Variants of a helical minibinder against a Bacillaceae STAS/SEC14 domain-containing protein

The binder covers a patch of loops and helical segments on its target, a STAS/SEC14 domain-containing protein from Bacillaceae. The patch mixes nonpolar side chains with charged ones and stretches of exposed backbone. All structures and binding outcomes here are computed estimates of the interface and its quality, and none has been tested by experiment.

Target sequence: MWDVKIVDTKNHIIYLKWAGLVKPREVGEANNKLAECIDQLGSRFDMVVDMAELKVWTPETQQEIVKHQQWLIGAGLGKAAVVVNGAIAKMQLKRTAKESSHSNEHHFTSYEDAMAFLQKEAVV

Starting binder, 91 residues: NKEALKARARAIIAKMAKMAADPDPEDPDADERFVAAALELSDVMDELEAVKGEEDDEIMEEFLNQFTRAMYGYSYKMRRKRRALRRRLGQ

Predicted complex (target, then binder):
């Protein structure tokens, strides 16, 4: 399951939710809605990515997620604040972290902290 | 108890490894069965993280290694088998 909406028009923040089981076709559907939100905001935006209810992607979905992230970066993505709570997901994210800032991705355990981070950085 | 959770995690990983070793591209439910096992492991590892100490960090990493191998192994082998099936059927 997925959901996409603009949650802060002033600060150009788009919300993306991944929950339960995500199939490859759902990534494409989410991308279509994201494109609409990006068009409404202009060229630059930040994202809060809510993965707190994500259990697992299918292997095929994981391949589509890589393309999805590359597309978002090309479309003007700045900071990504990711909300993640599952043991596997947290361990996987720690493994993919690089010493240098290879992506502008920040990890949180609560939606409120993720939003506060994006809104604090956007104002200043 | 955490030893029971570790045993459960090993059993689920063994099941996933078996599914990944010879996946059936003609089974319409194969992907969902594999994902159901991955979801079950996720729940067991969440419970284990809640009760583990630092001495268990190494086994948690080993479970993640085995999980990761099963996930990519299943995806790779099923993709190859689906491609081969499509060629045999002339598609």
């Amino acid at each position: 399951m997925w959901d996409v909406k603009i949650v802060d028009t002033k600060n150009h923040i788009i919300y993306l939710k991944w929950a339960g089981l995500v199939k490859p076709r759902e990534v494409g559907e989410a991308n279509n809605k994201l494109a609409e939100c990006i068009d409404q905001l202009g060229s630059r935006f930040d994202m809060v990515v809510d993965m707190a209810e994500l259990k697992v992607w299918t292997p095929e979905t994981q391949q589509e997620i890589v393309k999805h992230q590359q597309w978002l970066i090309g479309a003007g993505l700045g900071k990504a604040a990711v909300v993640v709570n599952g043991a596997i997901a947290k361990m996987q994210l720690k493994r993919t972290a690089k010493e240098s800032s290879h992506s502008n991705e920040h990890h949180f355990t609560s939606y409120e902290d993720a939003m506060a981070f994006l809104q604090k950085e956007a104002v200043v | 108890n955490k030893e029971a959770l570790k045993a459960r995690a090993r059993a689920i990983i063994a099941k996933m490894a078996k599914m990944a070793a010879d996946p059936d591209p003609e089974d319409p439910d194969a992907d969902e069965r594999f994902v159901a096992a991955a979801l079950e492991l996720s729940d067991v590892m969440d419970e284990l993280e809640a009760v583990k100490g630092e001495e268990d960090d190494e086994i948690m990493e080993e479970f993640l290694n085995q999980f990761t191998r099963a996930m990519y192994g299943y995806s790779y082998k099923m993709r190859r088998k689906r491609r081969a099936l499509r060629r045999r059927l002339g598609q």

At the start, the binder's second helix runs past target Leu21, Lys55 and Val56 and on to Ala87, Ile88 and Lys90. Its third helix meets target Pro59, Ile88, Met91 and Arg95. Every mutation is in the binder, and each mutant is built from and compared with the working design, the best variant so far.

1. The mutation p.Glu32Gln removes a charge from a second-helix position with no lasting target contact. Predicted affinity is essentially unchanged, and the starting binder remains the working design. Gln32 finds no steady partner either, which suggests that this charge matters little to the interface.

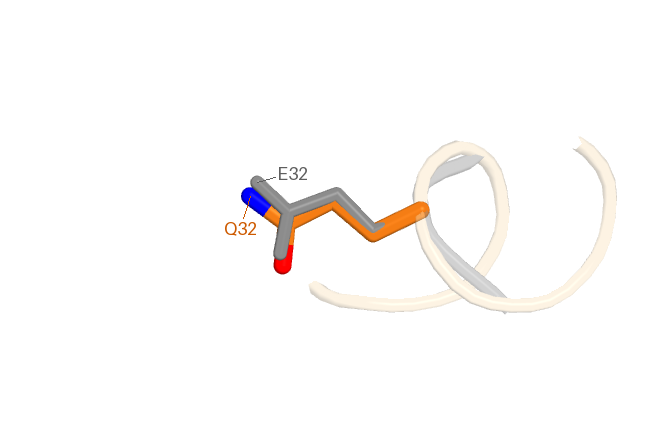
The site of p.Glu32Gln, with the old binder laid onto the new pose, shows the old side chain in gray and the new in orange, while target residues, blue in close-ups, are too distant to draw. Dashes in these pictures mark polar contacts in a single prediction; some don't hold up in repeat predictions, and the text doesn't count them.

2. This mutant pairs p.Leu41Tyr with p.Asn65Gln. Leu41 only grazes target Ile88, and Asn65 hydrogen-bonds to target Arg95. The pair comes out ahead in the prediction and becomes the working design. Tyr41 and binder Leu64 now both rest against Ile88. Gln65 has no steady contact, binder Glu49 loosens from target Ala87 and Lys90, and binder Glu61 leaves target Met91. Better burial of Ile88 may outweigh these losses, though neither mutation is tested alone.

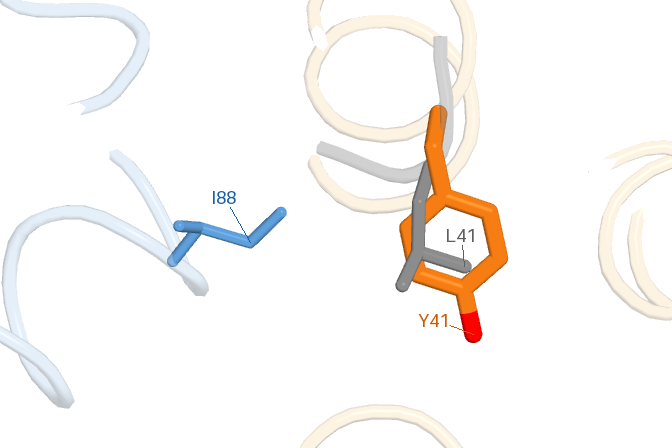
The mutation p.Leu41Tyr is shown beside target Ile88.

3. With p.Leu64Val, a third-helix side chain lying against target Ile88 and Met91 becomes shorter. The mutant is predicted to bind more weakly and is set aside. Val64 keeps Met91 but loses Ile88, so leucine's reach appears useful for spanning the two.

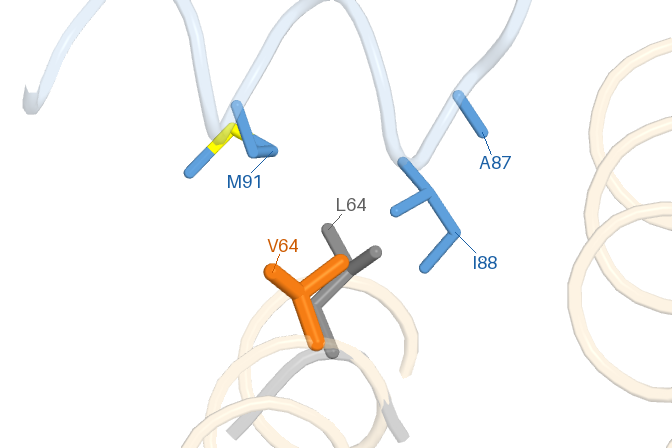
Target Ala87, Ile88 and Met91 are drawn around p.Leu64Val.

4. The mutations p.Asp43Ser, p.Asp46Glu and p.Arg79Val come together. Asp43 and Arg79 form salt bridges with target Lys55 and Glu60, respectively, and Asp46 hydrogen-bonds to the backbone of target Ala87. Predicted affinity is far lower, and the binder cannot be placed reliably. Removing the charge pairs while lengthening a backbone-binding side chain could undo the polar anchoring, but the effects cannot be separated.

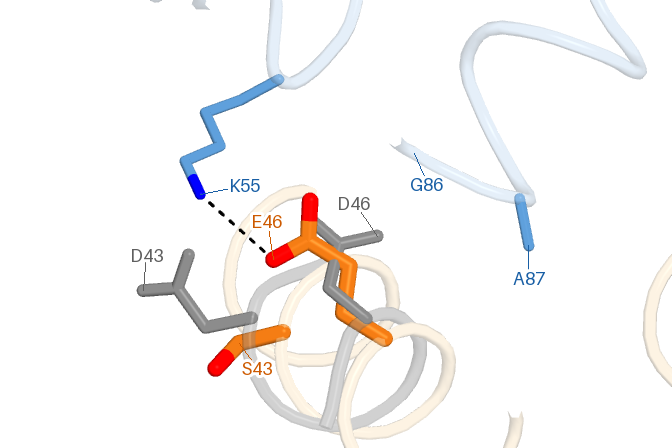
The mutations p.Asp46Glu and p.Asp43Ser appear with target Lys55, Gly86 and Ala87.

5. Here p.Ser42Pro accompanies p.Ser75Asp. Ser42 hydrogen-bonds to the backbone of target Lys55, while Ser75 touches target Pro59 and hydrogen-bonds to Glu60. The mutant comes out far behind in the prediction, with no dependable bound arrangement. Either change could be responsible: proline lacks the hydroxyl and tends to disrupt a helix, and aspartate brings a negative charge toward Glu60.

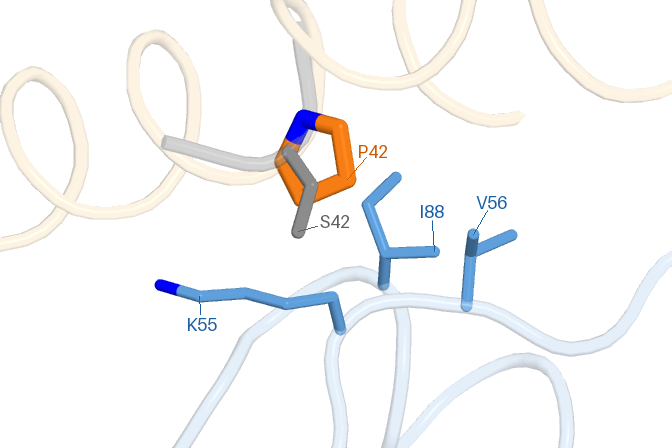
The site of p.Ser42Pro is shown with target Lys55, Val56 and Ile88.

6. The mutation p.Glu49Trp replaces a side chain in faint contact with target Ala87 and Lys90. Predicted affinity is lower, so Glu49 stays. Trp49 lies against target Ala87, Lys90 and Met91, but binder Leu64 loses target Ile88. The large ring may gain its contacts at the expense of more useful packing nearby.

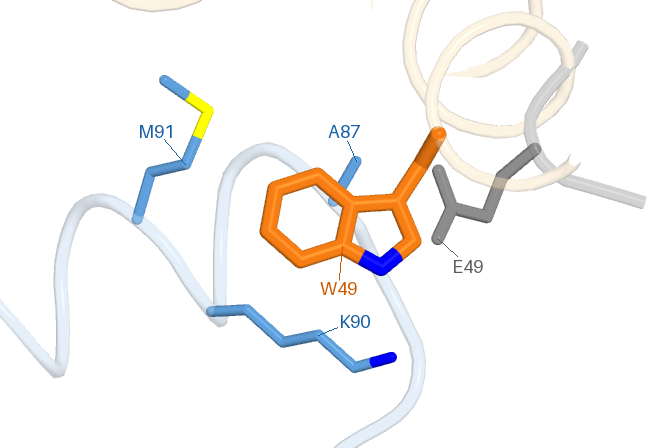
Target Ala87, Lys90 and Met91 are shown beside p.Glu49Trp.

7. In the third helix, p.Phe67Val is combined with p.Thr68Glu. Phe67 sits against target Val56 and Ile88, and Thr68 just brushes target Met91 and Arg95. This mutant is predicted to bind far more weakly, and its position on the target is uncertain. Losing the aromatic ring plausibly leaves a nonpolar gap, although this pair alone cannot exclude an effect of the glutamate.

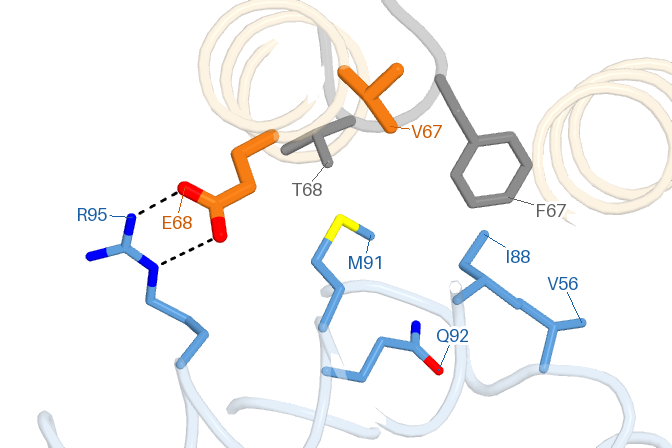
The mutations p.Phe67Val and p.Thr68Glu appear with target Val56, Ile88, Met91, Gln92 and Arg95.

8. This mutant carries p.Asp46Gln, p.Tyr72Ser and p.Arg79His. Asp46 bonds to the backbone of target Ala87, Tyr72 contacts target Pro59 and Arg95 with a hydrogen bond to the latter, and Arg79 pairs with target Glu60. The prediction puts the mutant far behind. No reliable complex emerges, perhaps because aromatic packing and polar links are disturbed together.

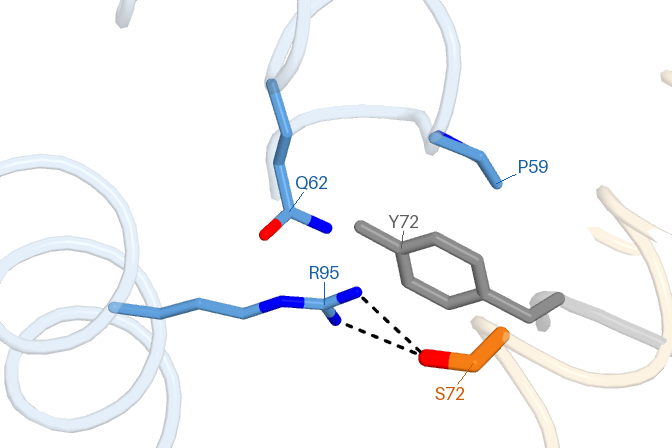
The mutation p.Tyr72Ser is drawn with target Pro59, Gln62 and Arg95.

9. The mutation p.Ser75Thr adds a methyl group to the serine that touches target Pro59 and hydrogen-bonds to Glu60. Binding is predicted to be weaker. Thr75 touches both residues but lacks the hydrogen bond, and binder Leu39 loses target Val56. The branched side chain may hold its hydroxyl at a less suitable angle.

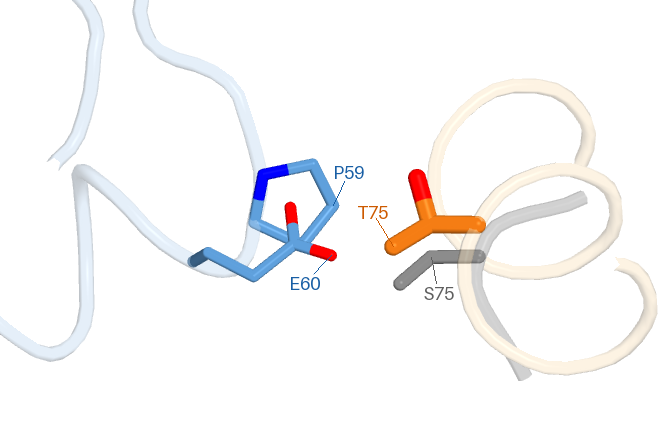
Target Pro59 and Glu60 are shown next to p.Ser75Thr.

10. Together, p.Asp46Ala and p.Tyr72Thr replace the carboxylate bonded to the backbone of target Ala87 and the ring contacting target Pro59 and Arg95. Predicted affinity is much lower, with no trustworthy placement of the binder. As with mutant 8, the result suggests that at least one of these side chains matters, without showing which.

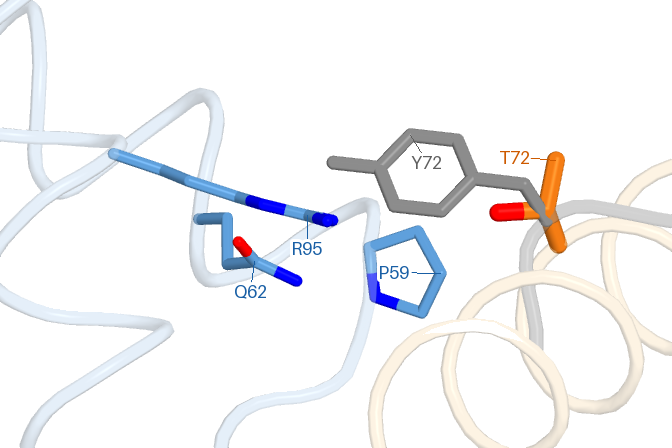
The site of p.Tyr72Thr appears with target Pro59, Gln62 and Arg95.

11. Now p.Thr68Glu is made alone, at the threonine that skims target Met91 and Arg95. It comes out level in the prediction and is not kept. Glu68 hydrogen-bonds to target Gln92 and forms a salt bridge with Arg95, and binder Glu49 regains target Ala87 and Lys90. However, binder Tyr41 and Leu64 both lose target Ile88, which may cancel the gains. This points to p.Phe67Val, alone or in combination, as the liability in mutant 7.

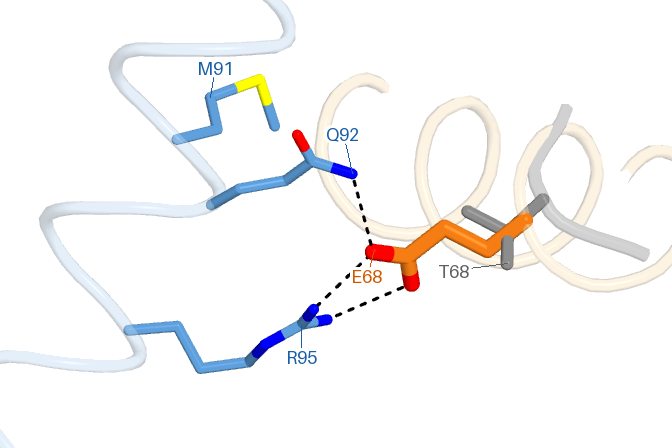
The mutation p.Thr68Glu is shown with target Met91, Gln92 and Arg95.

12. The mutation p.Val35Tyr enlarges a second-helix residue that rests on target Leu21. The mutant is predicted to bind more tightly and becomes the working design. Tyr35 keeps Leu21 and reaches target Thr58, while binder Leu39 gains Leu21 and binder Asp43 settles against target Lys55. The ring probably covers loop surface that valine cannot reach.

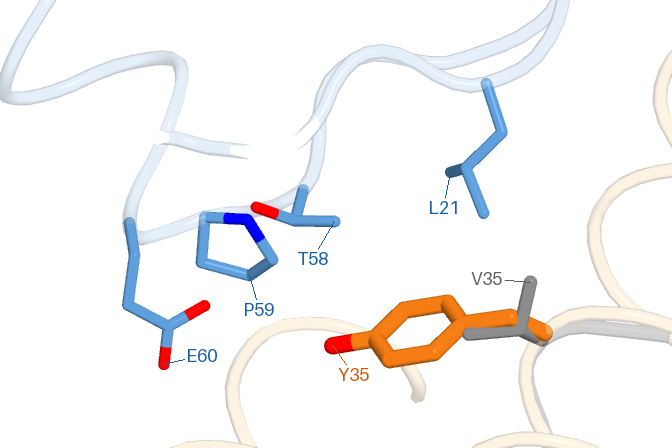
Target Leu21, Thr58, Pro59 and Glu60 are drawn around p.Val35Tyr.

13. This mutant combines p.Tyr41Phe, p.Asp46Glu and p.Leu64Phe. Tyr41 contacts target Ile88, Asp46 bonds to the backbone of target Ala87, and Leu64 spans target Ile88 and Met91. It falls far behind in the prediction. Both phenylalanines preserve the earlier contacts, and Phe64 adds target Gln92. Glu46 touches target Gly86 but lacks the backbone bond, and binder Asp43 fits less closely against target Lys55. The missing bond is a plausible cause, though it is not isolated.

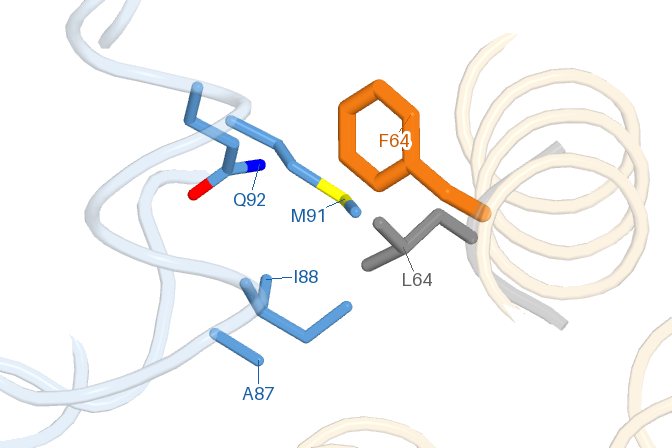
The mutation p.Leu64Phe appears with target Ala87, Ile88, Met91 and Gln92.

14. The mutations are p.Glu49Gln, p.Phe67Tyr and p.Thr68Asp. Glu49 lightly touches target Ala87 and Lys90, Phe67 lies against target Val56 and Ile88, and Thr68 grazes target Met91 and Arg95. Predicted affinity is higher, and all three enter the working design. Gln49 hydrogen-bonds to the backbone of target Asn85 and rests on Ala87, Tyr67 covers Ile88 and Met91, and Asp68 forms a salt bridge with Arg95. Binder Ser42 and Asp46 also gain contact with target Ile88 and Gly86, respectively. The set may benefit from adding polar links while keeping Ile88 covered, but no single mutation can take the credit.

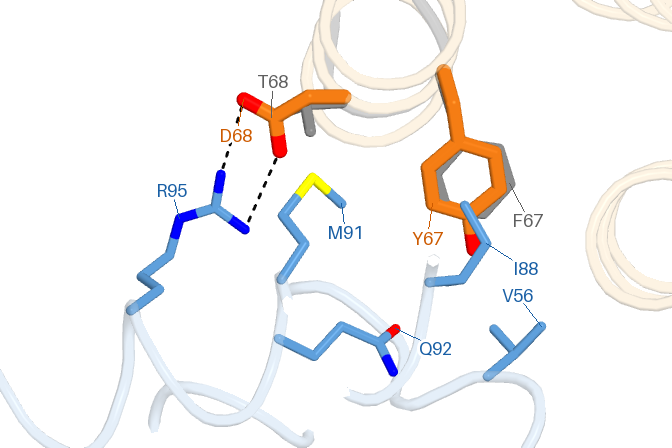
The mutations p.Phe67Tyr and p.Thr68Asp are drawn with target Val56, Ile88, Met91, Gln92 and Arg95.

15. Here p.Ala38Ser joins p.Ser42Asn and p.Leu64Asp. Ala38 is in marginal contact with target Val56, Ser42 fits against target Lys55 and Ile88 while bonding to the lysine's backbone, and Leu64 covers target Ile88 and Met91. Predicted binding is far weaker, and the bound geometry is unresolved. Burying a charge against nonpolar residues is likely costly, and asparagine may crowd the serine's site.

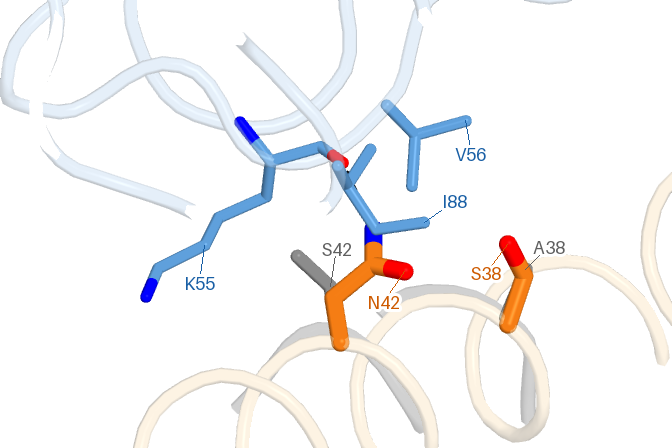
Target Lys55, Val56 and Ile88 are shown with p.Ser42Asn and p.Ala38Ser.

16. Aromatic residues enter the second helix through p.Asp43Trp, p.Asp46Tyr and p.Gln49Phe. Asp43 pairs with target Lys55, while Asp46 and Gln49 bond to the target backbone at Ala87 and Asn85, respectively. The mutant comes out far behind in the prediction and has no convincing docked position. The bulky rings probably cannot reproduce these closely fitted polar interactions.

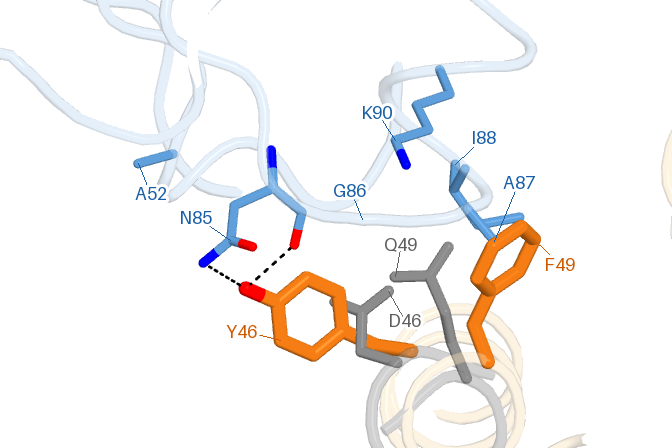
The mutations p.Asp46Tyr and p.Gln49Phe appear with target residues including Asn85, Gly86, Ala87 and Lys90.

17. The mutation p.Met71Lys changes a third-helix residue resting on target Pro59. Predicted affinity is far lower. Lys71 keeps Pro59 and hydrogen-bonds to the backbone of target Trp57, and binder Ala38 and Gln49 gain interactions too. Yet binder Ser42, Asp43 and Asp46 lose their close fit against target Ile88, Lys55 and Gly86, respectively. The new bonds may not repay the cost of partly burying a charge and disturbing the second helix's fit.

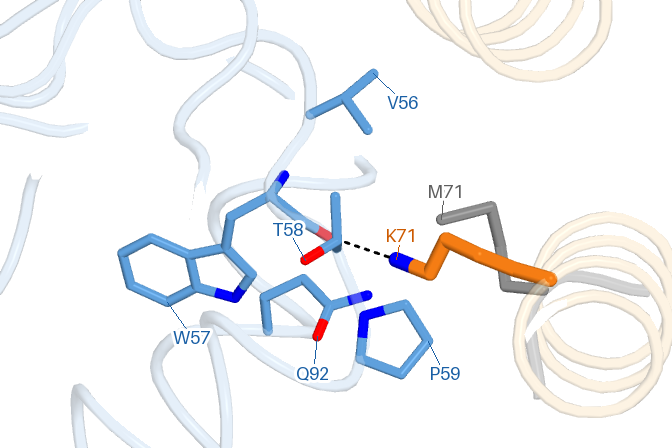
The site of p.Met71Lys is drawn with target Val56, Trp57, Thr58, Pro59 and Gln92.

18. This mutant carries p.Leu39Phe, p.Ser42Glu and p.Asp46Gln. Leu39 contacts target Leu21, Lys55 and Val56, while Ser42 and Asp46 bond to the target backbone at Lys55 and Ala87. It is predicted to bind much more weakly. Phe39 adds target Gly20, but Glu42 and Gln46 lack the backbone bonds. Binder Gln49 shifts its bond from target Asn85 to Ala87, and binder Tyr35 loses Leu21. Longer side chains at 42 and 46 may unseat the helix, though the phenylalanine could contribute.

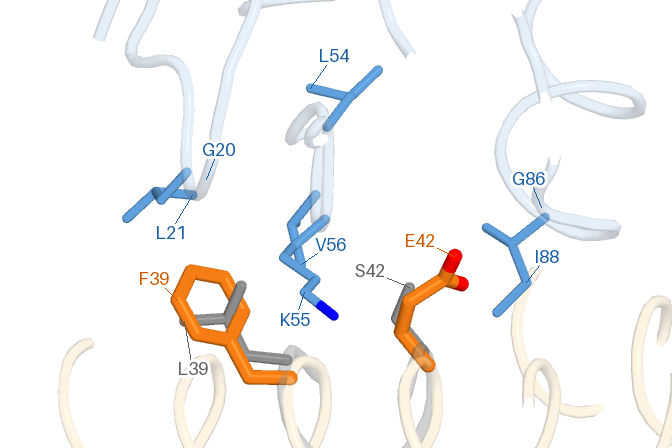
The mutations p.Leu39Phe and p.Ser42Glu appear with target residues including Gly20, Leu21, Lys55, Val56 and Ile88.

19. The pair p.Tyr67Leu and p.Tyr72Gln replaces one ring on target Ile88 and Met91 and another on target Pro59. The prediction places this mutant far behind the working design. Leu67 retains only Ile88, and Gln72 still touches Pro59. Binder Met71 gains target Val56, but binder Ser42, Asp43 and Asp46 lose the same contacts as in mutant 17. One or both rings may help to seat the whole binder.

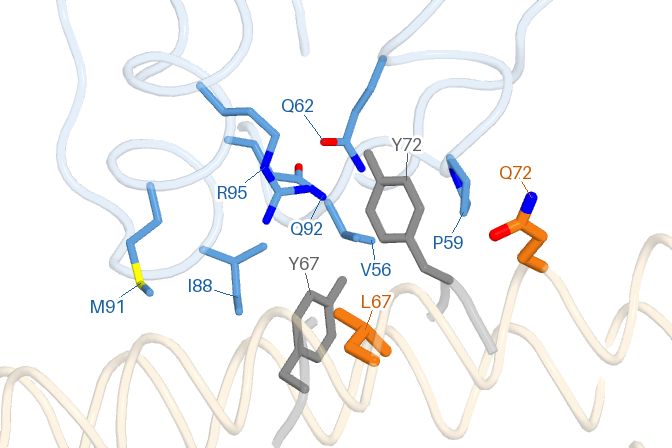
The mutations p.Tyr67Leu and p.Tyr72Gln are shown with target residues including Val56, Pro59, Ile88 and Met91.

The best design overall is mutant 14, which comes out far ahead of the start in the prediction. It carries p.Val35Tyr, p.Leu41Tyr, p.Glu49Gln, p.Asn65Gln, p.Phe67Tyr and p.Thr68Asp, and its interface is modelled with confidence.

Final binder: NKEALKARARAIIAKMAKMAADPDPEDPDADERFYAAALEYSDVMDELQAVKGEEDDEIMEEFLQQYDRAMYGYSYKMRRKRRALRRRLGQ

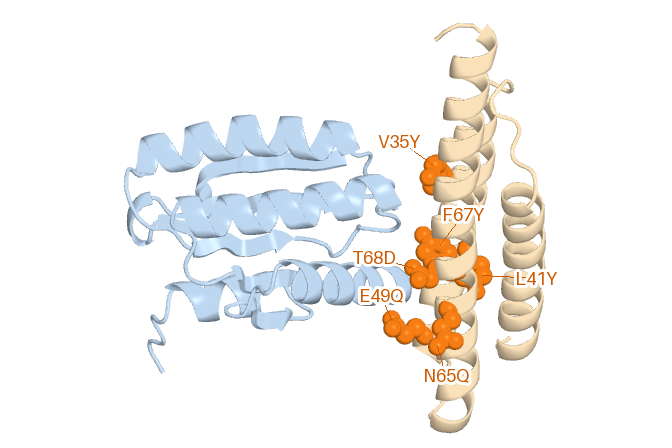
The whole final complex shows the target in pale blue and the binder in pale orange, with side chains that differ from the start as orange spheres.

The predictions favor a binder that surrounds target Ile88 with nonpolar and aromatic side chains: Tyr41, Met45, Leu64 and Tyr67, the last two also covering target Met91. They favor similar cover on the other side of the patch, with binder Tyr35 on target Leu21 and Thr58, binder Leu39 on target Leu21, Lys55 and Val56, and binder Met71 and Tyr72 on target Pro59.

Around this packing, they favor closely fitted polar groups. Binder Ser42, Asp46 and Gln49 bond to the target backbone, while binder Asp43, Asp68 and Ser75 meet target Lys55, Arg95 and Glu60, respectively. Every mutant that replaces Ser42 or Asp46 has far lower predicted affinity, although each also carries other changes.

Single mutations argue against valine at binder position 64, tryptophan at 49, threonine at 75 and especially lysine at 71. Combined mutations suggest, less directly, avoiding a charge at 64 and keeping the rings at 67 and 72. An added contact tends to help in these predictions only when the packing around target Ile88 and the bonds to the target backbone survive.